The target was parvalbumin alpha: MSMTDLLNAEDIKKAVGAFSATDSFDHKKFFQMVGLKKKSADDVKKVFHMLDKDKSGFIEEDELGFILKGFSPDARDLSAKETKMLMAAGDKDGDGKIGVDEFSTLVAES

The starting binder was an antibody Fv with a heavy and a light chain: VH: QVQLVQSGAEVKKPGASVKVSCKAFGYTGTKSLIHWVRQAPGQGLEWVGWINAKSGETNYAQKFQGRVTMTRDTSISTAYMELSRLRSDDTAVYYCARSRPDSIFIDIWGQGTMVTVSS VL: DIQMTQSPSSVSASVGDRVTIACRASESINIVLNWYQQRPGKAPQLLIYAASRLRSGVPSRFSGSGSGTDFTLTINSLQPEDFATYYCQQGLDDPYTFGGGTKLEIK

Predicted complex (target, then binder):
């Protein structure tokens, strides 16, 4: 299963392109543009597991900076500020990790 | 479970240096930043800088650049802050405090070390 | 540097009162705003992180809100142990900066 089995390839391209400038990333707009906000809870979990390549069950802050690369391998890294903002939004428990339930909530609140 | 214990109070004259230690117990030091924050008597909190406990990388507030040196000794889980060319307005309680390197907040504080600079 | 402005500088209130403390950032910090409680003679302790999230063990009478530049800390039903100074702090960019503090005095 690949990301384009769940999400439209053109939507991914447009969403990643919209945030190509450093410090421009907005997770709410990104999840909306990539089509993830419209997906079922199960599909959102499948996307999470594709982003969690190590299958640890969590996306940590040092991995979160590569979130755009999870959708398009050629995408940029998030800046430190962008990563902190995303972690602040998603890490509900303050443990420095985003689990599947936290990711699902992050998408739903978008 | 992590606990930070700091060295005791210091009295110094203007122009001297002070070195404060901060020893970590309940070790998680490989993924920690050790921040130093000071508080002058009756005043608020002022960030001095951090040292990455694993790598030794540092970042200092510009106000202290050139006067502060932060070091650590990983073998004894201890971080140090040395402040040179002391002046009376450096009189403060100096706290060490821990965050994870990628965290947005400081979660554990030492008890503080009073440094008094008087002629 | 991102400057943090905190108000009021002090407040007197009675047990059971609601107290609200404001914090303003000189530029947007999104929700990367933390609140610390400092009791007399003690080190600060984290109370709230990410503008609104209570640290484990913090009583539910504490709440935080805000995003961007304007933030508030609210204490509902003030208790005697809440006598302390409260600091906001932005964690987005180095140097980390703190508000000037709000001293809460219990009548």
């Amino acid at each position: 299963m690949s990301m384009t089995d769940l999400l439209n390839a053109e939507d991914i391209k447009k969403a990643v392109g919209a945030f190509s400038a450093t410090d421009s990333f907005d997770h709410k707009k990104f999840f909306q543009m990539v089509g993830l906000k419209k997906k079922s809870a199960d599909d959102v979990k499948k996307v999470f597991h594709m982003l969690d390549k190590d299958k640890s069950g969590f996306i940590e802050e040092d991995e979160l900076g590569f979130i755009l690369k999870g959708f398009s391998p050629d995408a940029r890294d998030l800046s430190a500020k962008e990563t902190k903002m995303l972690m602040a939004a998603g890490d509900k428990d303050g443990d420095g990790k985003i689990g599947v339930d936290e990711f699902s909530t992050l998408v739903a609140e978008s | 479970q992590v606990q930070l214990v700091q060295s005791g109070a210091e009295v110094k004259k203007p122009g001297a240096s002070v070195k404060v230690s901060c020893k970590a117990f309940g070790y998680t030091g490989t993924k920690s930043l050790i921040h130093w924050v000071r508080q002058a008597p009756g005043q608020g909190l002022e960030w001095v800088g951090w040292i990455n406990a694993k790598s030794g990388e540092t970042n200092y507030a510009q106000k202290f650049q050139g006067r502060v040196t932060m070091t650590r000794d990983t073998s004894i889980s201890t971080a140090y802050m040395e402040l040179s060319r002391l002046r009376s307005d450096d009189t403060a309680v100096y706290y060490c405090a821990r965050s994870r390197p990628d965290s947005i907040f400081i979660d554990i504080w030492g008890q503080g070390t009073m440094v008094t600079v008087s002629s | 540097d991102i400057q943090m402005t905190q108000s009021p500088s002090s407040v007197s209130a009675s047990v059971g009162d609601r107290v609200t403390i404001a914090c303003r950032a000189s530029e947007s910090i999104n929700i990367v705003l933390n609140w610390y409680q400092q009791r007399p003679g003690k080190a600060p302790q984290l109370l709230i992180y990410a503008a609104s999230r209570l640290r484990s063990g913090v009583p539910s009478r504490f709440s935080g809100s805000g995003s961007g530049t304007d933030f508030t800390l609210t204490i509902n039903s003030l208790q005697p142990e809440d006598f302390a100074t409260y600091y906001c702090q932005q964690g987005l960019d180095d140097p980390y900066t703190f508000g000037g503090g709000t001293k809460l005095e219990i009548k």

The site comprised a target helix, from Ala80 to Gly90, the following loop through Gly96, and Glu61 in a neighboring loop. The light chain lay mostly along the helix, while heavy CDR-H3 reached both loops and the helix. Residues are numbered sequentially along each chain, not by an antibody scheme. All structures and binding outcomes here were computed, and none was measured.

Round 1 made the light replacement p.Gly91Glu in CDR-L3, where the glycine backbone had hydrogen-bonded to target Lys84. The calculation strongly disfavored it. No reliable binding pose emerged. Although glutamate can pair with lysine, this position probably lacked room for it or needed the flexibility of glycine.

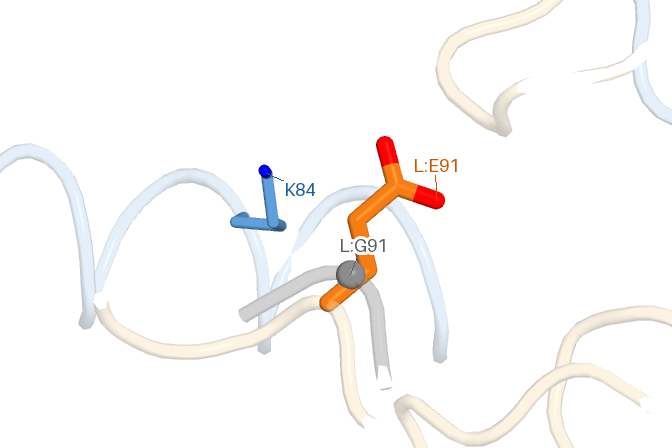
Light p.Gly91Glu is shown near target Lys84, with the old side chain gray, the new one orange and target residues blue. Here and below, any dashes link polar atoms that lie close in one sampled model; only those that persist from model to model count as bonds in the text.

Round 2 tested heavy p.Asp102Leu in CDR-H3. The aspartate had rested against target Glu61 and made a backbone hydrogen bond to it, bringing negative charges together. The variant outperformed the start in silico and became the baseline, the best design so far. Leucine kept those contacts and also reached target Ala80, so the gain plausibly came from less repulsion and more nonpolar packing.

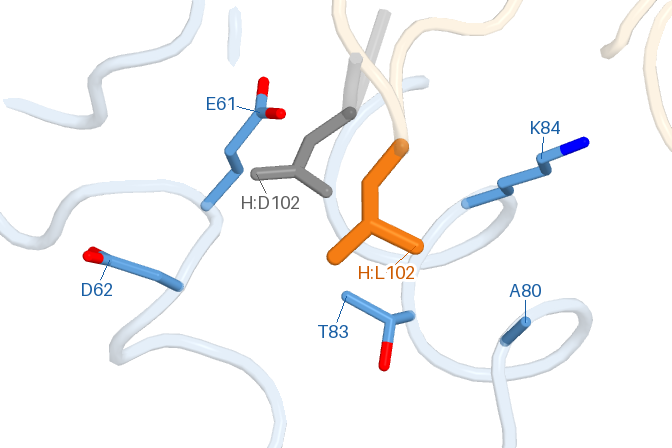
Heavy p.Asp102Leu is shown with target Glu61, Asp62, Ala80, Thr83 and Lys84.

Round 3 introduced heavy p.Arg100Phe in the same loop. The arginine had formed a salt bridge with target Glu61 and a hydrogen bond to the backbone of target Gly94. The replacement was predicted to weaken binding greatly and was dropped. The complex could not be modelled with confidence, perhaps because phenylalanine could supply neither polar interaction.

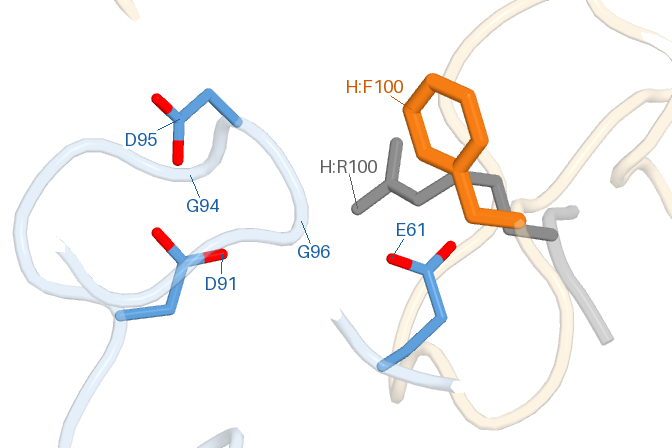
Heavy p.Arg100Phe appears among target Glu61, Asp91, Gly94, Asp95 and Gly96.

In round 4, heavy p.Pro101Arg changed a CDR-H3 residue that had only grazed target Glu61 and Lys84. It was favored by the calculation and joined the baseline. The arginine itself merely brushed Glu61. Elsewhere, heavy Lys31 gained a salt bridge with target Glu60, light Leu92 gained a backbone hydrogen bond to target Lys84, and heavy Leu102 left target Ala80. The benefit may have been indirect, through a freer loop or more positive charge near an acidic patch.

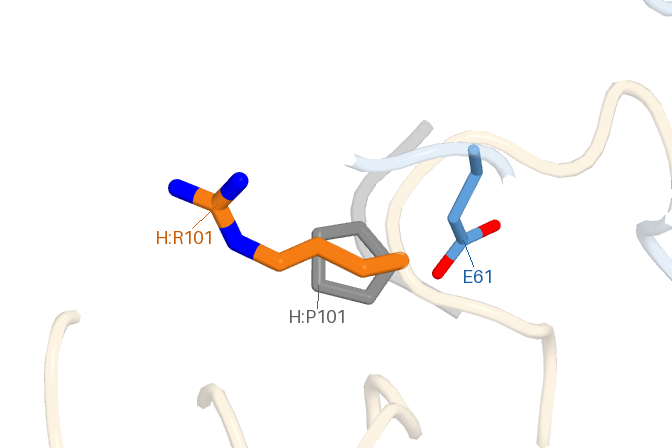
Heavy p.Pro101Arg is drawn beside target Glu61.

Round 5 added a hydroxyl with heavy p.Phe105Tyr, on a CDR-H3 ring that had lain against target Gly94. This variant underperformed in silico, and phenylalanine stayed. Tyrosine hydrogen-bonded to the Gly94 backbone in place of the packing contact. The new bond possibly failed to repay the cost of taking the hydroxyl out of water.

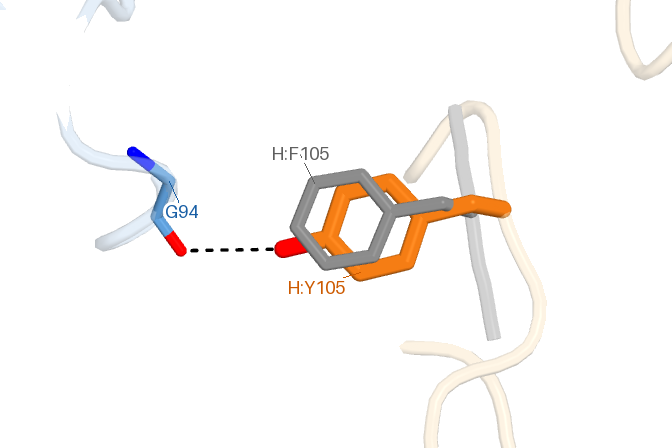
Heavy p.Phe105Tyr is shown with target Gly94.

Round 6 moved to CDR-L1 with light p.Asn30Met, where the asparagine had touched target Met85. Predicted binding weakened sharply, so the baseline stood. Methionine still touched Met85, but backbone hydrogen bonds were lost between heavy Leu102 and target Glu61 and between light Leu92 and target Lys84. The longer side chain may have shifted how the whole Fv sat.

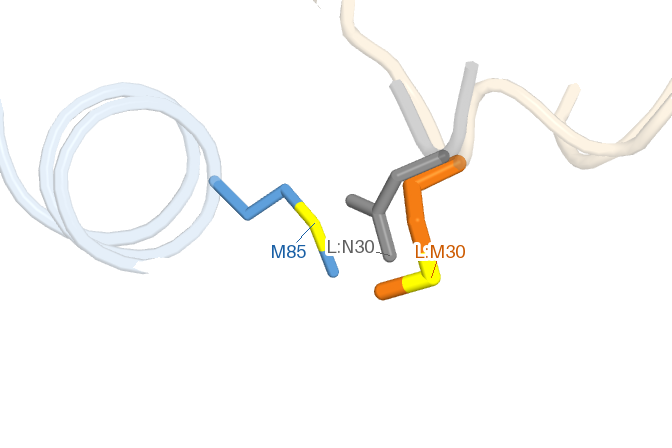
Light p.Asn30Met appears beside target Met85.

Round 7 tested light p.Arg53Tyr in CDR-L2. The arginine had hydrogen-bonded to the backbones of target Ala88, Ala89 and Asp91 while lying against the like-charged target Lys92. The calculation disfavored the replacement, and it was set aside. Tyrosine kept the bonds to the alanines and added one to Lys92, which light Tyr49 now also leaned on, but lost the bond to Asp91. A positive charge probably suited the exposed carbonyls at the helix end enough to outweigh the nearby lysine.

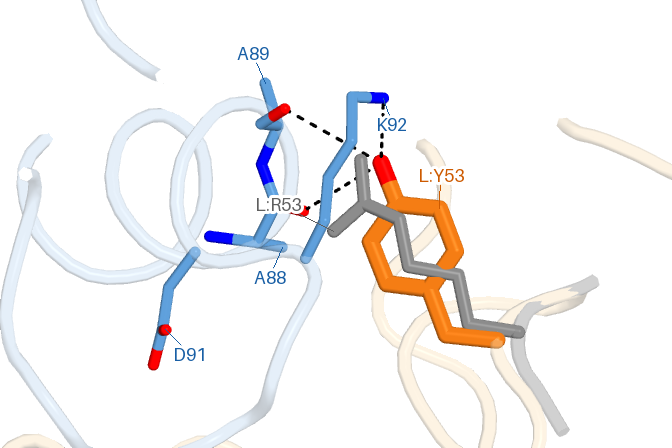
Light p.Arg53Tyr is drawn with target Ala88, Ala89, Asp91 and Lys92.

Round 8 returned to the asparagine against target Met85 with light p.Asn30Val. It underperformed the baseline by a wide margin in silico and was discarded. No dependable pose was obtained. With methionine also disfavored, the position seemed to need something other than hydrophobicity, perhaps a polar residue that supported the shape of CDR-L1.

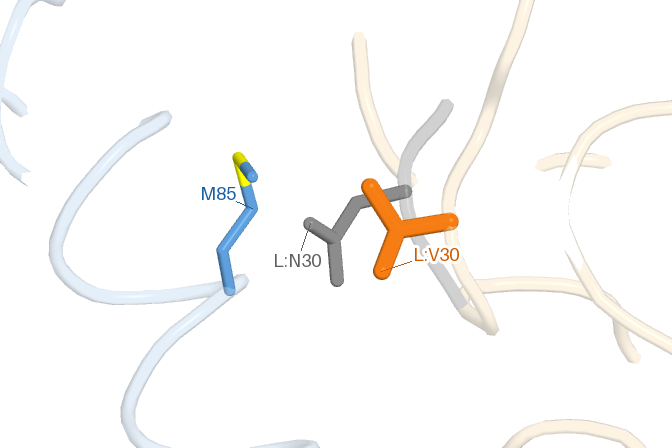
Light p.Asn30Val is shown near target Met85.

In round 9, heavy p.Lys31His replaced a CDR-H1 lysine that had formed salt bridges with target Glu60 and Asp62. Binding was predicted to weaken, and lysine was retained. Histidine made no lasting target contact, and light Leu92 lost its backbone bond to target Lys84. Being shorter and mostly neutral, histidine was probably a poorer partner for the acidic patch.

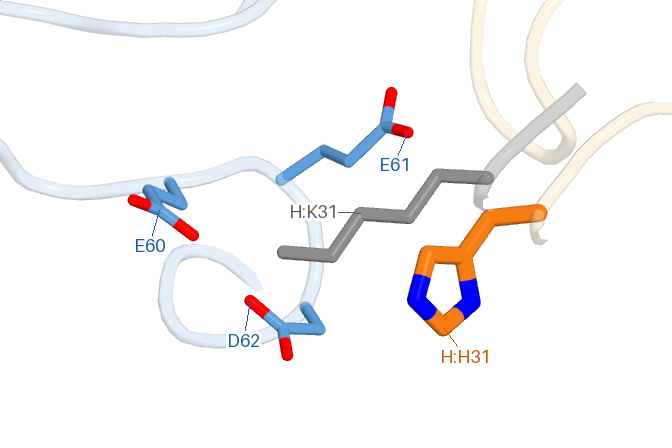
Heavy p.Lys31His appears with target Glu60, Glu61 and Asp62.

Round 10 made heavy p.Leu102Pro, where leucine had held target Glu61 through packing and a backbone hydrogen bond. The variant was disfavored by the calculation and not kept. Proline touched target Glu61, Thr83 and Met87, while heavy Arg101 and Ile104 gained packing against Glu61 and Met87, respectively. The hydrogen bond was gone, however. Proline's missing amide hydrogen or its rigid ring may have cost more than the packing returned.

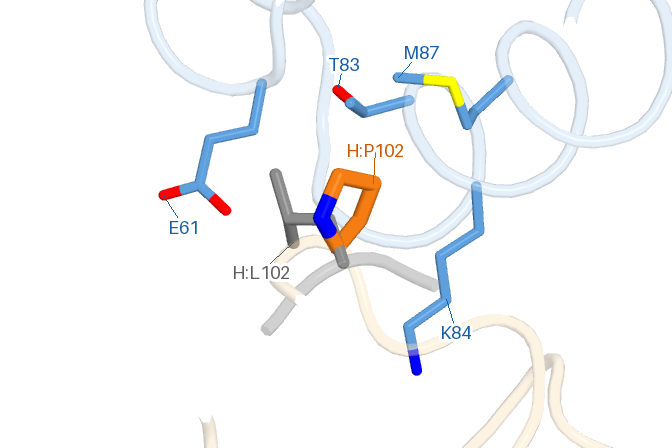
Heavy p.Leu102Pro is drawn among target Glu61, Thr83, Lys84 and Met87.

Round 11 applied light p.Arg53Ala to the arginine that bonded to the target backbone at the helix end. A large loss of binding was predicted, leaving the baseline unchanged. Alanine made only glancing contact with target Lys92. It removed the like-charge pairing, but was evidently too short, and had no donor, to replace the hydrogen bonds.

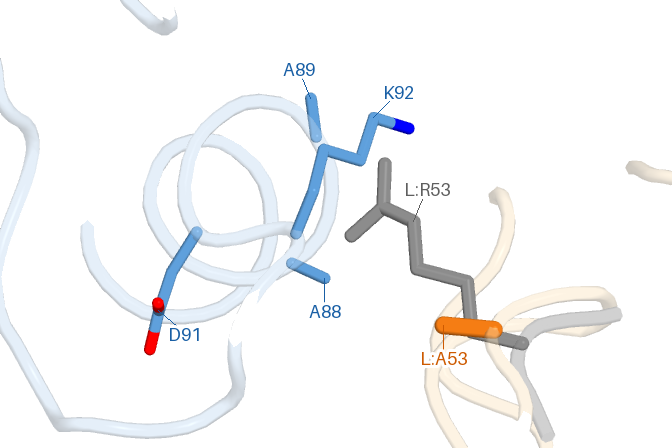
Light p.Arg53Ala is shown with target Ala88, Ala89, Asp91 and Lys92.

Round 12 tested light p.Ile31Tyr in CDR-L1, where isoleucine had sat against target Ala88. The calculation heavily disfavored it, and isoleucine stayed. Tyrosine covered target Met85, Ala88 and Ala89 and bonded to the Met85 backbone. Heavy Leu102 gained contact with target Ala80 and light Arg53 packed against Ala89, but light Val32 lost Met85. The bulky ring may have displaced its neighbor, though the contacts did not clearly explain so large a drop.

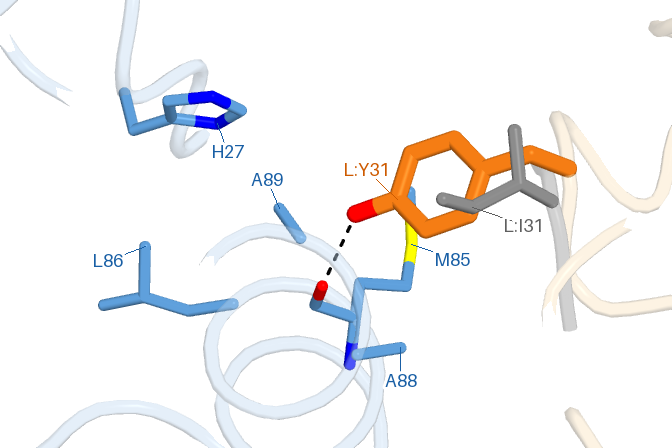
Light p.Ile31Tyr appears with target His27, Met85, Leu86, Ala88 and Ala89.

In round 13, light p.Arg53Val again replaced the partner of target Ala88, Ala89 and Asp91. It greatly underperformed in silico and was dropped. Valine scarcely reached target Lys92 and made no hydrogen bonds to the target. The series suggested that reach and hydrogen-bond donation mattered here, since tyrosine preserved some of each and lost less than alanine or valine.

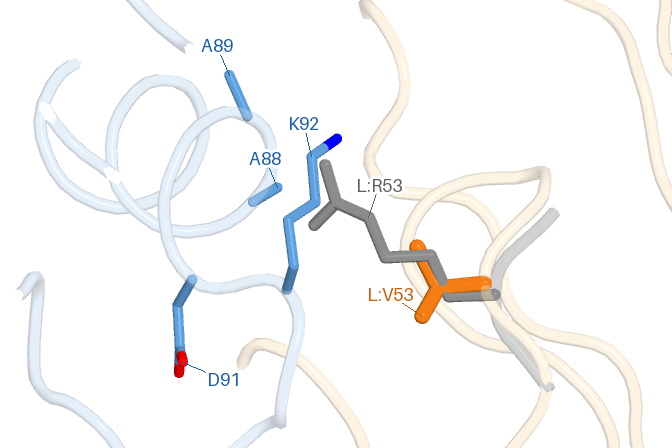
Light p.Arg53Val is drawn with target Ala88, Ala89, Asp91 and Lys92.

Round 14 introduced heavy p.Gly29Phe in CDR-H1, where glycine had made no persistent contact with the target. It was predicted to strengthen binding and was carried into the baseline. Phenylalanine made no persistent contact either. Heavy Leu102 gained packing against target Thr83, Lys84 and Met87, while heavy Lys31 lost its salt bridges to target Glu60 and Asp62. Reshaping of the heavy loops was a possible cause, but no direct contact accounted for the gain.

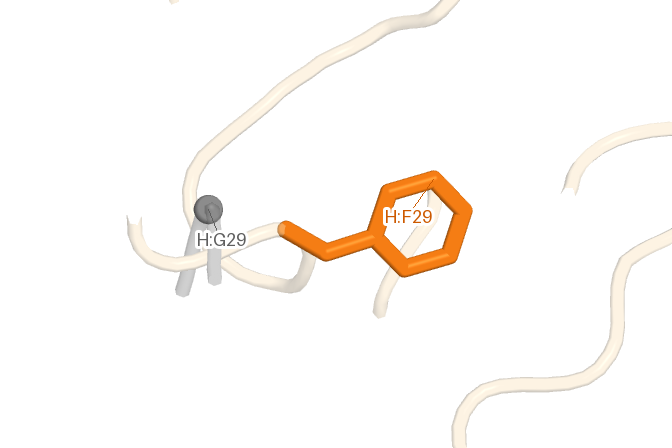
Heavy p.Gly29Phe is shown with no target residue close enough to draw.

Round 15 made light p.Val32Asp in CDR-L1, at a valine that had packed against target Met85. The replacement was strongly disfavored by the calculation and discarded. The Fv could not be placed confidently, plausibly because a carboxylate was costly to bury against a nonpolar methionine.

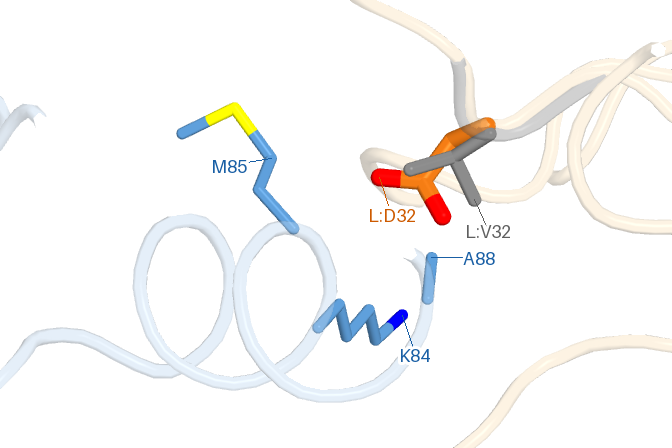
Light p.Val32Asp, laid onto the earlier design's pose, appears with target Lys84, Met85 and Ala88.

Round 16 tested heavy p.Arg100His. In this baseline, the arginine had lain against target Glu61, Asp95 and Gly96 and bonded to the backbones of target Gly94 and Asp95. Much weaker binding was predicted, so arginine remained. Histidine still touched Glu61 and Gly96, and heavy Arg101 gained a backbone bond to Glu61, but the bonds to Gly94 and Asp95 disappeared. As with phenylalanine, a ring apparently could not stand in for a long, charged hydrogen-bond donor.

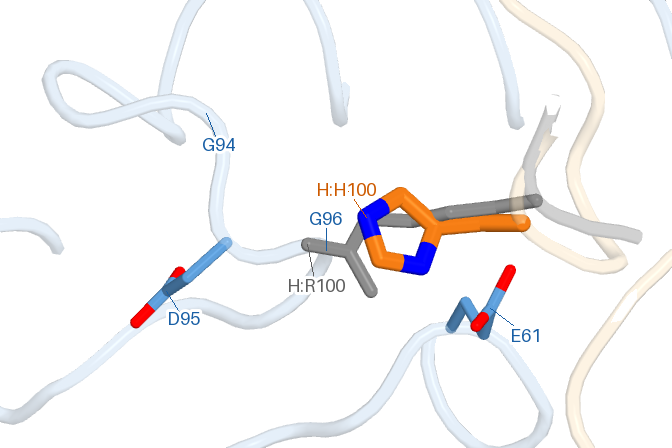
Heavy p.Arg100His is drawn among target Glu61, Gly94, Asp95 and Gly96.

The best design overall was the baseline set in round 14: VH: QVQLVQSGAEVKKPGASVKVSCKAFGYTFTKSLIHWVRQAPGQGLEWVGWINAKSGETNYAQKFQGRVTMTRDTSISTAYMELSRLRSDDTAVYYCARSRRLSIFIDIWGQGTMVTVSS VL: DIQMTQSPSSVSASVGDRVTIACRASESINIVLNWYQQRPGKAPQLLIYAASRLRSGVPSRFSGSGSGTDFTLTINSLQPEDFATYYCQQGLDDPYTFGGGTKLEIK

It combined heavy p.Asp102Leu, p.Pro101Arg and p.Gly29Phe with an unchanged light chain. It far outperformed the start in silico, and its interface was modelled with confidence.

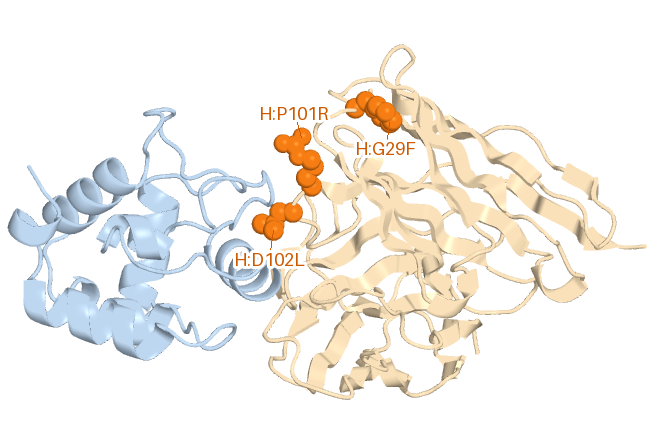
The whole final complex is shown with the target pale blue, the binder pale orange and the side chains that differ from the start as orange spheres.

Against this target, the predictions favored long, positive hydrogen-bond donors facing exposed backbone: heavy Arg100 at target Gly94 and Asp95, and light Arg53 at the helix end. Along the helix they favored medium-sized nonpolar side chains, with heavy Leu102 and light Ile31 and Val32 covering target Thr83 to Met85, Met87 and Ala88. They also preferred asparagine at light position 30, glycine at light 91 and phenylalanine at heavy 105. Heavy Ile104 and light Tyr49, Leu92 and Asp93, the last paired with target Lys81, supported the modelled interface but were never varied. Heavy Arg101 and Phe29 seemed to help indirectly, and although lysine was preferred to histidine at heavy 31, its salt bridges were absent from the best design.

The predictions argued against acidic residues beside target Glu61, Met85 or the Lys84 contact of light Gly91, against extra bulk or hydrophobic replacement of the asparagine in CDR-L1, and against proline at heavy 102. Above all, they favored keeping the arginines that held the target's backbone.